Editing a minibinder against a Nitrospira protein

The target is a putative restriction endonuclease domain-containing protein from Nitrospira.

Target sequence: MLLPDDGKRHEIIEGDLFVTLSPITRHQLIIGRFLHRLTTYRETHPVGMVFTAPYDVVLSETDIVQPDLLLALQTGRAVMTEKNLQGPPDLILEVLSPSTAARDRELKRKRYEHFGVRKYWPIDPDANSLDMLALQDGHYAHVGRTIRPAECASILRPDLVSDLGSLLQ

Starting binder: GSDDDDDESEDETPEERRARRIRIYDKNKAKYEALKEELAELEKQLAQAPPDSAEAQRLREQIRDTKARMYMLGKYMDFLQERINQ

Modelled complex:
């Protein structure tokens, strides 16, 4: 009857409901900075669409997720509907919650890999780092890591630009 | 099969797909019914708690969380039911 109003994120992963805490202020600042840089990057590169949570991404009937930030290219597999995104986006960026167990983080990574999300950029606030994972032959390869992602997003370092550029080839 | 890490993402027959959907539906229905019982107990405790107390405030938060989980499970069950009926 009522819409959820508990301030939490609700996802379906392998047919089970997962509830995680909403991003705190630091998470929102990081996402906002990356959103700005991704939209600026798009002004000089082939178009895609950028979305932020809350927004459902239906990877399958058993995996319905709400990534913090995603990019879906026109040439990609995902299709925007009136209500949600159907299929894997080309990039997912997530700020990991301190309350999320390592097992649950690994599970999400495996699901994104399985469904064909081409790039996955997890940000670990405790390690103050961003990892860049890229799908190669059905598996994520670790293609880079950067420190202080909030500062990196503000400048958009060349290693991030180079990795984004690989999506356009 | 005899191949280890692979899988079950093999294409299902229509009967196997229907059975899997029903199994997932029933699992989530059991969780929904358990939350419904928990909600009823929380609401009873709230009615007995001192008004404007820390206990009443905690109970209101728990009720809100439980209702949100029930709502989301209900939506997912409706999604699965629609596919079961196909």
């Amino acid at each position: 009857m009522l819409l959820p109003d508990d301030g939490k994120r609700h996802e379906i992963i392998e047919g089970d409901l997962f509830v995680t805490l909403s991003p705190i202020t630091r998470h929102q600042l990081i996402i906002g900075r990356f959103l700005h840089r991704l939209t600026t990057y798009r002004e000089t590169h082939p178009v895609g669409m950028v979305f932020t949570a809350p927004y459902d991404v239906v990877l399958s009937e058993t995996d319905i997720v709400q990534p913090d930030l995603l990019l879906a290219l026109q040439t990609g597999r995902a299709v925007m509907t009136e209500k949600n995104l159907q299929g894997p986006p080309d990039l997912i960026l997530e700020v990991l919650s301190p309350s999320t167990a390592a097992r649950d983080r690994e599970l999400k990574r495996k699901r994104y890999e399985h469904f064909g999300v081409r790039k996955y950029w997890p940000i670990d606030p405790d390690a103050n780092s961003l990892d860049m994972l890229a799908l190669q032959d059905g598996h994520y390869a670790h293609v880079g890591r950067t420190i202080r992602p909030a500062e990196c997003a503000s400048i958009l370092r060349p290693d991030l630009v180079s990795d984004l550029g690989s999506l356009l080839q | 099969g005899s191949d280890d890490d692979d899988d079950e993402s093999e294409d299902e027959t229509p009967e196997e797909r229907r059975a899997r959907r029903i199994r997932i539906y029933d699992k989530n229905k059991a969780k929904y019914e358990a939350l419904k019982e928990e909600l009823a107990e929380l609401e009873k405790q709230l009615a007995q708690a001192p008004p404007d107390s820390a206990e009443a405030q905690r109970l209101r938060e728990q009720i809100r969380d439980t209702k949100a989980r029930m709502y989301m499970l209900g939506k997912y069950m409706d999604f699965l039911q629609e596919r079961i009926n196909q």

All structures and binding outcomes here are predicted rather than measured.

How does G1N+D3P+D65S compare with the starting binder, the first parent sequence? G1 and D3, at the N-terminus, make no lasting contact, while D65 in helix 3 pairs with target K8 but sits near the like-charged target D6.

Result: Predicted binding is essentially unchanged, and the parent sequence stays. P3 touches target L59, and S65 gives up both an attraction and a repulsion, which may cancel.

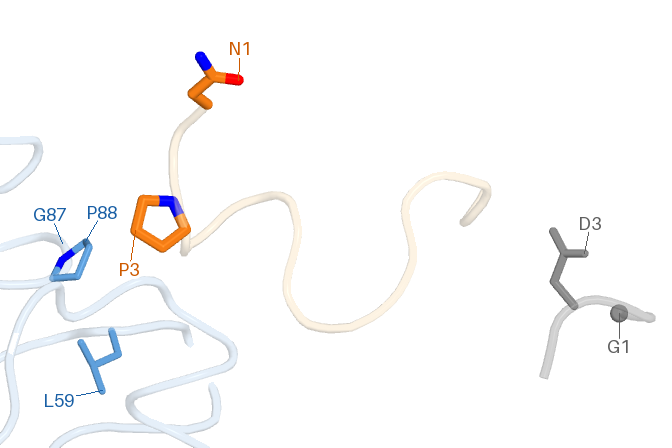
D3P and G1N near target L59, G87 and P88, with old side chains gray, new ones orange and target residues blue. Dashes in these pictures mark polar contacts in a single prediction; some don't hold up in repeat predictions, and the text doesn't count them.

What does K27F+D65P+A68W do? K27 in helix 2 forms a salt bridge with target D16, D65 pairs with target K8, and A68 in helix 3 rests against target P4 and D6.

Result: The calculation strongly disfavors it. W68 reaches target L3 and H10 as well, but F27 cannot pair charges with D16, and proline probably strains helix 3.

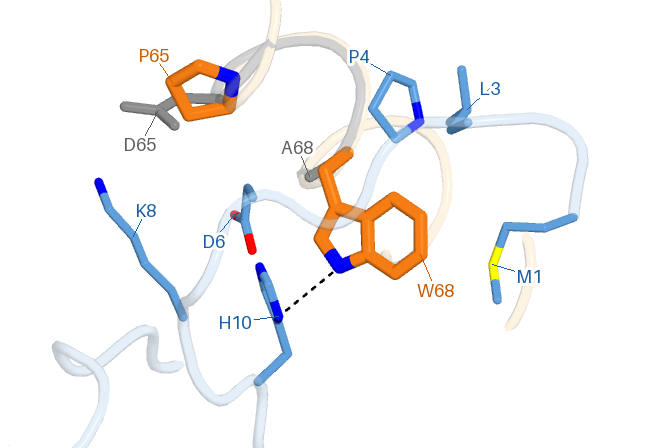
A68W and D65P with target L3, P4, D6, K8 and H10.

How does R20A+R21K+A68S+L73Y fare? Both helix 2 arginines form salt bridges with target E61, A68 meets target P4 and D6, and L73 in helix 3 touches target L17.

Result: It ranks worse. S68 hydrogen-bonds to target D6 and Y73 still meets L17, but neither A20 nor K21 bridges to E61, a likely cost.

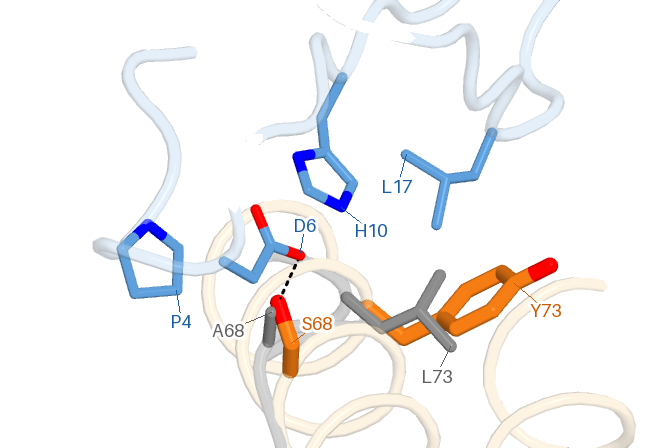
A68S and L73Y with target P4, D6, H10 and L17.

What follows from R21Y+A68H+Y71N+F79R? R21 pairs with target E61. Along helix 3, A68 and Y71 touch target P4, and F79 lies against target E61 and I64.

Result: Predicted binding is greatly reduced. The binder shifts, with Y21 hydrogen-bonding to target E61, H68 to target D6 and R79 to the target L2 backbone. These bonds apparently cannot replace the old aromatic contacts and several lost salt bridges.

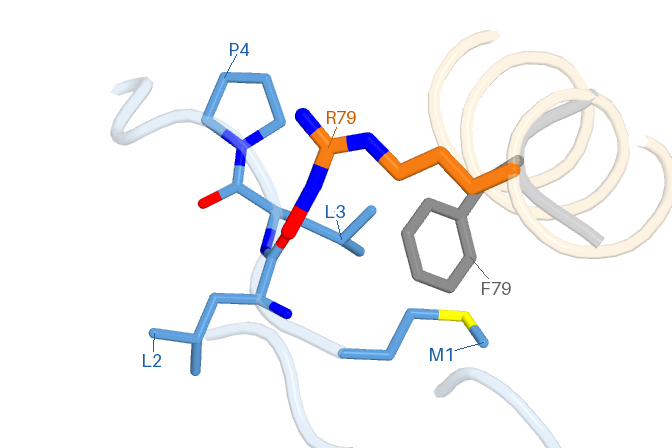
F79R with target M1, L2, L3 and P4.

What about R21E+A68M+Y71L? Again R21 pairs with target E61, while A68 and Y71 meet target P4.

Result: This design ranks far worse and cannot be placed reliably on the target. E21 might repel E61, and methionine may crowd the site near P4.

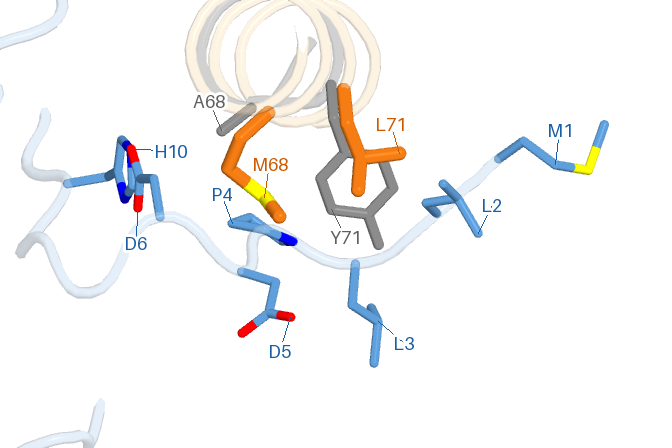
A68M and Y71L with target L3, P4, D6 and H10.

How is K27R+N28H+A68G judged? K27 pairs with target D16, neighboring N28 hydrogen-bonds to the target G15 backbone, and A68 touches target P4 and D6.

Result: It is heavily disfavored, with no dependable binding position. Arginine keeps the charge, but histidine may miss the backbone bond, and glycine tends to loosen helices.

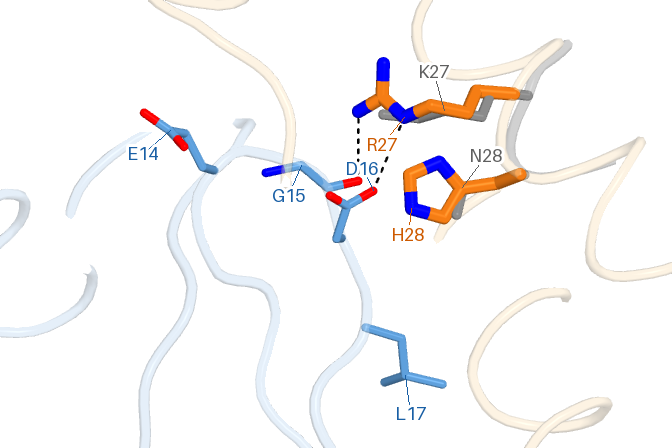
K27R and N28H with target E14, G15, D16 and L17.

Where does I24V+K27Y+K31D+R69V rank? In helix 2, I24 grazes target G15 and T62, and both lysines pair with target D16. R69 in helix 3 touches target L17 and V19.

Result: It ranks much worse, and its placement is uncertain. Removing both lysines and adding an acid near D16 plausibly turns attraction into repulsion.

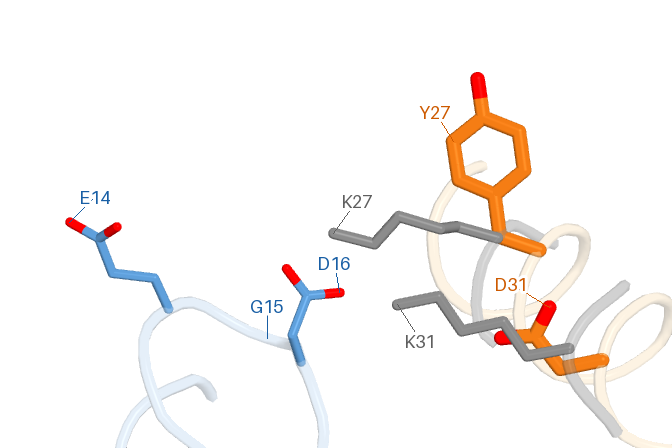
K27Y and K31D with target E14, G15 and D16.

What happens with D6N+D7E+D65S+R69Q? Binder D6 in helix 1 and D7 in the following loop have no stable contacts. D65 pairs with target K8, and R69 touches target L17 and V19.

Result: Predicted binding is improved, and this becomes the parent sequence. N6 hydrogen-bonds to the target E14 backbone, and E7, although near that acid, bridges to target R111. Q69 keeps L17, while binder M72 gains target I12 and binder K75 pairs with target D56. Glutamate's longer reach may help, but no edit is isolated.

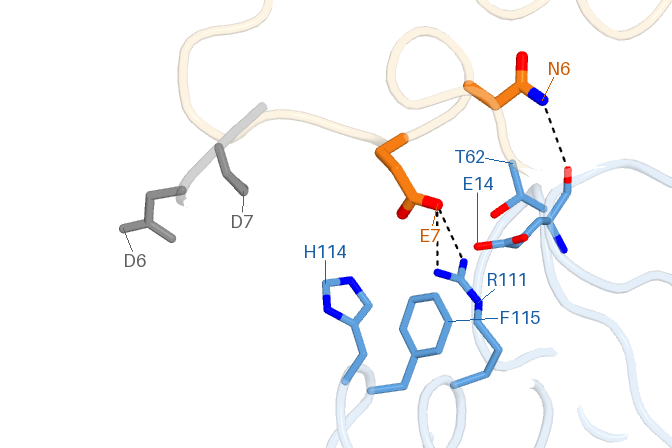
D7E and D6N with target E14, T62 and R111.

How does I24L+K31L+K67M compare? I24 only brushes target G15 and T62, K31 pairs with target D16, and K67 in helix 3 has no regular partner.

Result: The calculation favors it, making it the new parent sequence. L24 settles against target T62, M67 meets target P4, and binder E8 hydrogen-bonds to the target E61 backbone. The added nonpolar contact may outweigh the salt bridge lost at position 31.

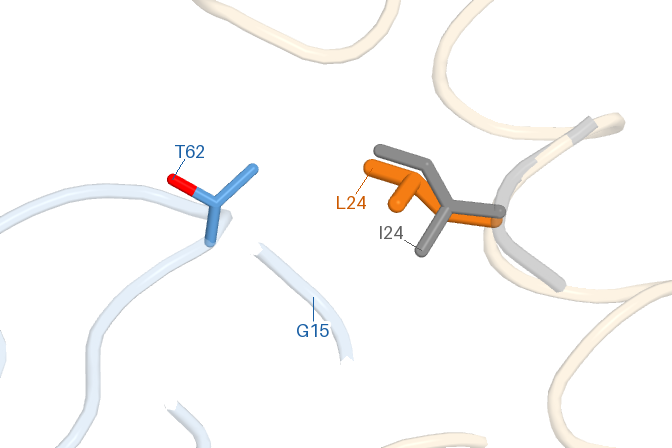
I24L with target G15 and T62.

What comes of N28D+R64Q+A68T? N28 bonds to the target G15 backbone, R64 in helix 3 skims target P4, D5 and D6, and A68 touches P4 and D6.

Result: Predicted binding is sharply reduced. Q64 bonds to the target D5 backbone, but D28 loses its hydrogen bond, and both T68 and M67 lose target P4. Branched threonine may fit poorly here.

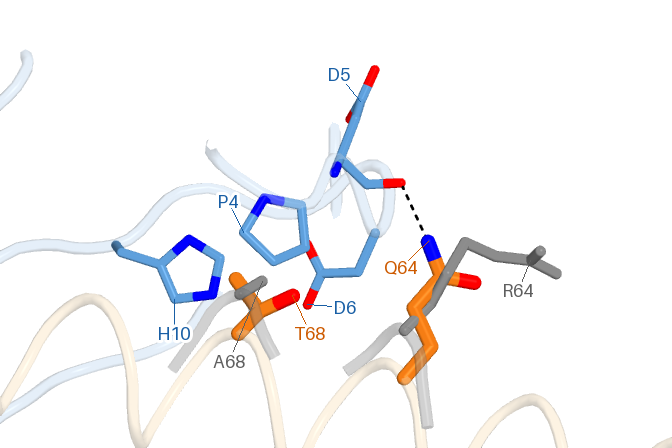
A68T and R64Q with target P4, D5, D6 and H10.

How does N6M+K27D+F79L do? N6 now just grazes target T62, K27 pairs with target D16, and F79 covers target V58, E61 and I64.

Result: It ranks far worse. The binder shifts, M6 and D27 find no partners, and L79 scarcely reaches I64. Charge reversal near D16 and the missing ring are both plausible causes.

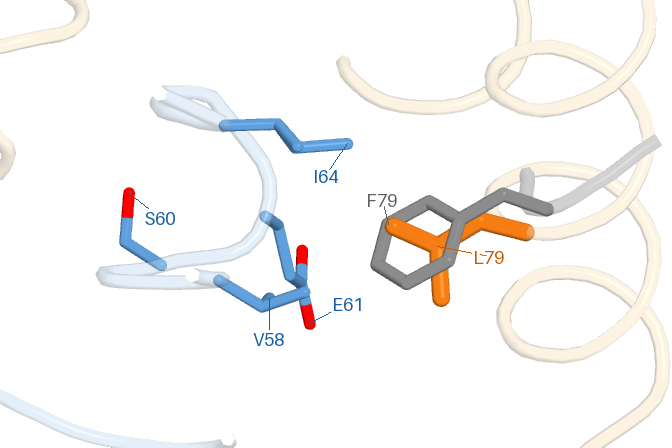
F79L with target V58, S60, E61 and I64.

What is the effect of N6M+E7D+L24F? N6 brushes target T62, E7 pairs with target R111 near acidic target E14 and D63, and L24 touches T62.

Result: The calculation disfavors it. F24 meets target G15 and T62, but M6 and D7 have no steady partners, and binder E8 leaves target E61. Aspartate may be too short to reach R111.

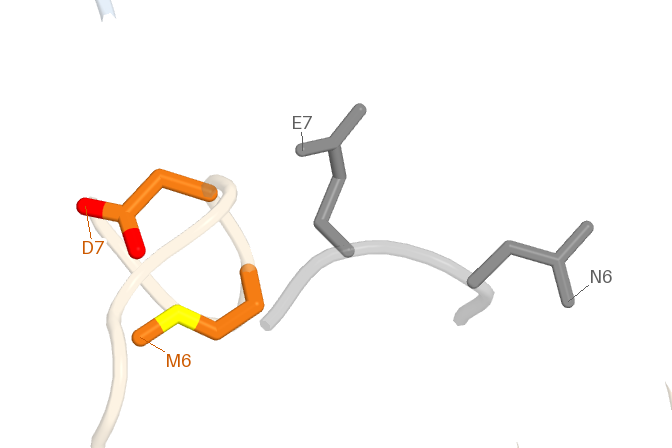
E7D and N6M, with no target residue close enough to be drawn.

How does R20E+K75F+Y76F rank? R20 pairs with target E61. In helix 3, K75 pairs with target D56, and Y76 touches target I12, G15 and I64 while hydrogen-bonding to the E61 backbone.

Result: It ranks much worse. Both salt bridges vanish, and F76, though still against I12 and G15, lacks the hydroxyl for the backbone bond. These polar losses probably add up.

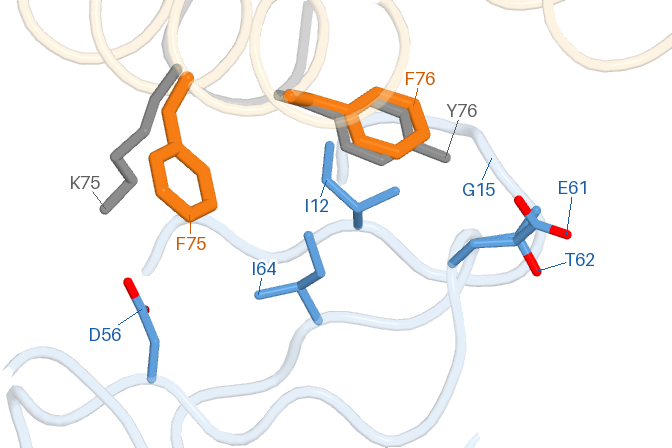
Y76F and K75F with target I12, G15, D56, E61 and I64.

What does R21A+K27V+N28I+A68S bring? R21, K27 and N28 make polar links to target E61, D16 and G15 respectively, and A68 touches target P4 and D6.

Result: Predicted binding is greatly reduced, with no trustworthy placement. The nonpolar replacements cannot make those links, which likely leaves helix 2 poorly anchored.

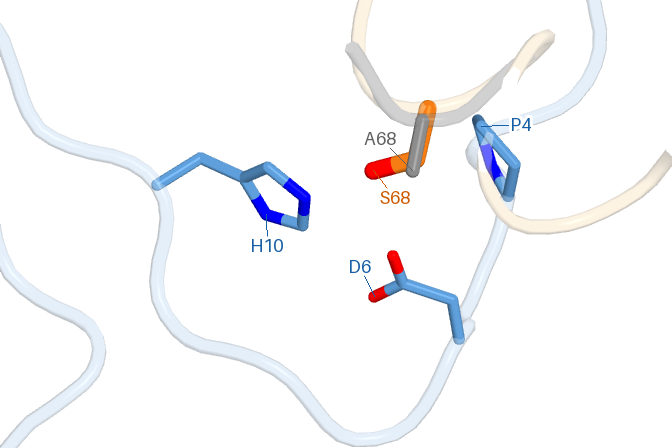
A68S with target P4, D6 and H10.

How does R20N+K27R+Y76M+F79V fare? R20 and K27 pair with target E61 and D16, while Y76 and F79 both meet target E61 and I64.

Result: It is strongly disfavored, and no reliable complex emerges. Losing both rings and the charge at position 20 may remove too much of the interface.

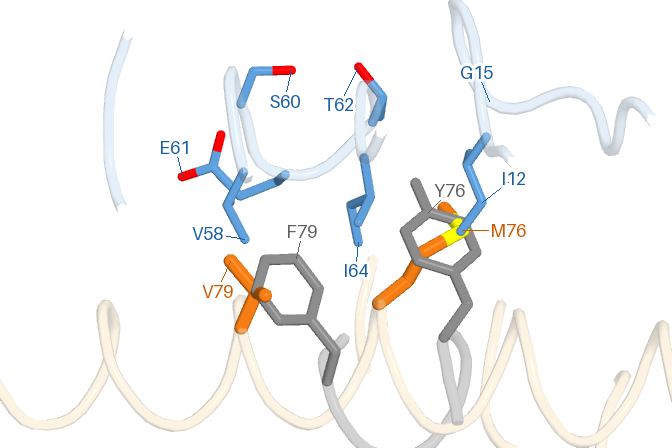
Y76M and F79V with target I12, V58, E61 and I64.

The best design overall carries D6N+D7E+I24L+K31L+D65S+K67M+R69Q. It ranks better than the start and has a confidently predicted interface.

Final binder: GSDDDNEESEDETPEERRARRIRLYDKNKALYEALKEELAELEKQLAQAPPDSAEAQRLREQIRSTMAQMYMLGKYMDFLQERINQ

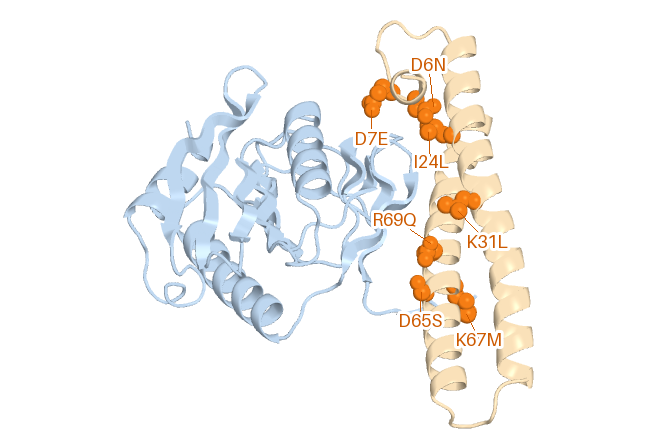
The whole final complex, with the target pale blue, the binder pale orange and changed side chains as orange spheres.

The predictions favor a binder that meets this target's acids with positive side chains: R20 and R21 at target E61, K27 at target D16, and K75 at target D56. They also favor N28 bonding to the target G15 backbone and a long acid, E7, reaching target R111. The salt bridges from binder positions 31 and 65 appear dispensable.

Helix 3 supplies most of the nonpolar contact. The preferred pattern has M67, a small A68 and aromatic Y71 at target P4, with M72 and L73 at target L17. Nearby, the rings of Y76 and F79 cover target I64, the tyrosine adding a backbone hydrogen bond, while L24 from helix 2 rests on target T62.

The calculations argue against acids facing target D16 or E61, against losing the aromatic rings, and against replacing A68, since every design that changes it ranks worse. Because edits always come in groups, these preferences for single positions remain inferences.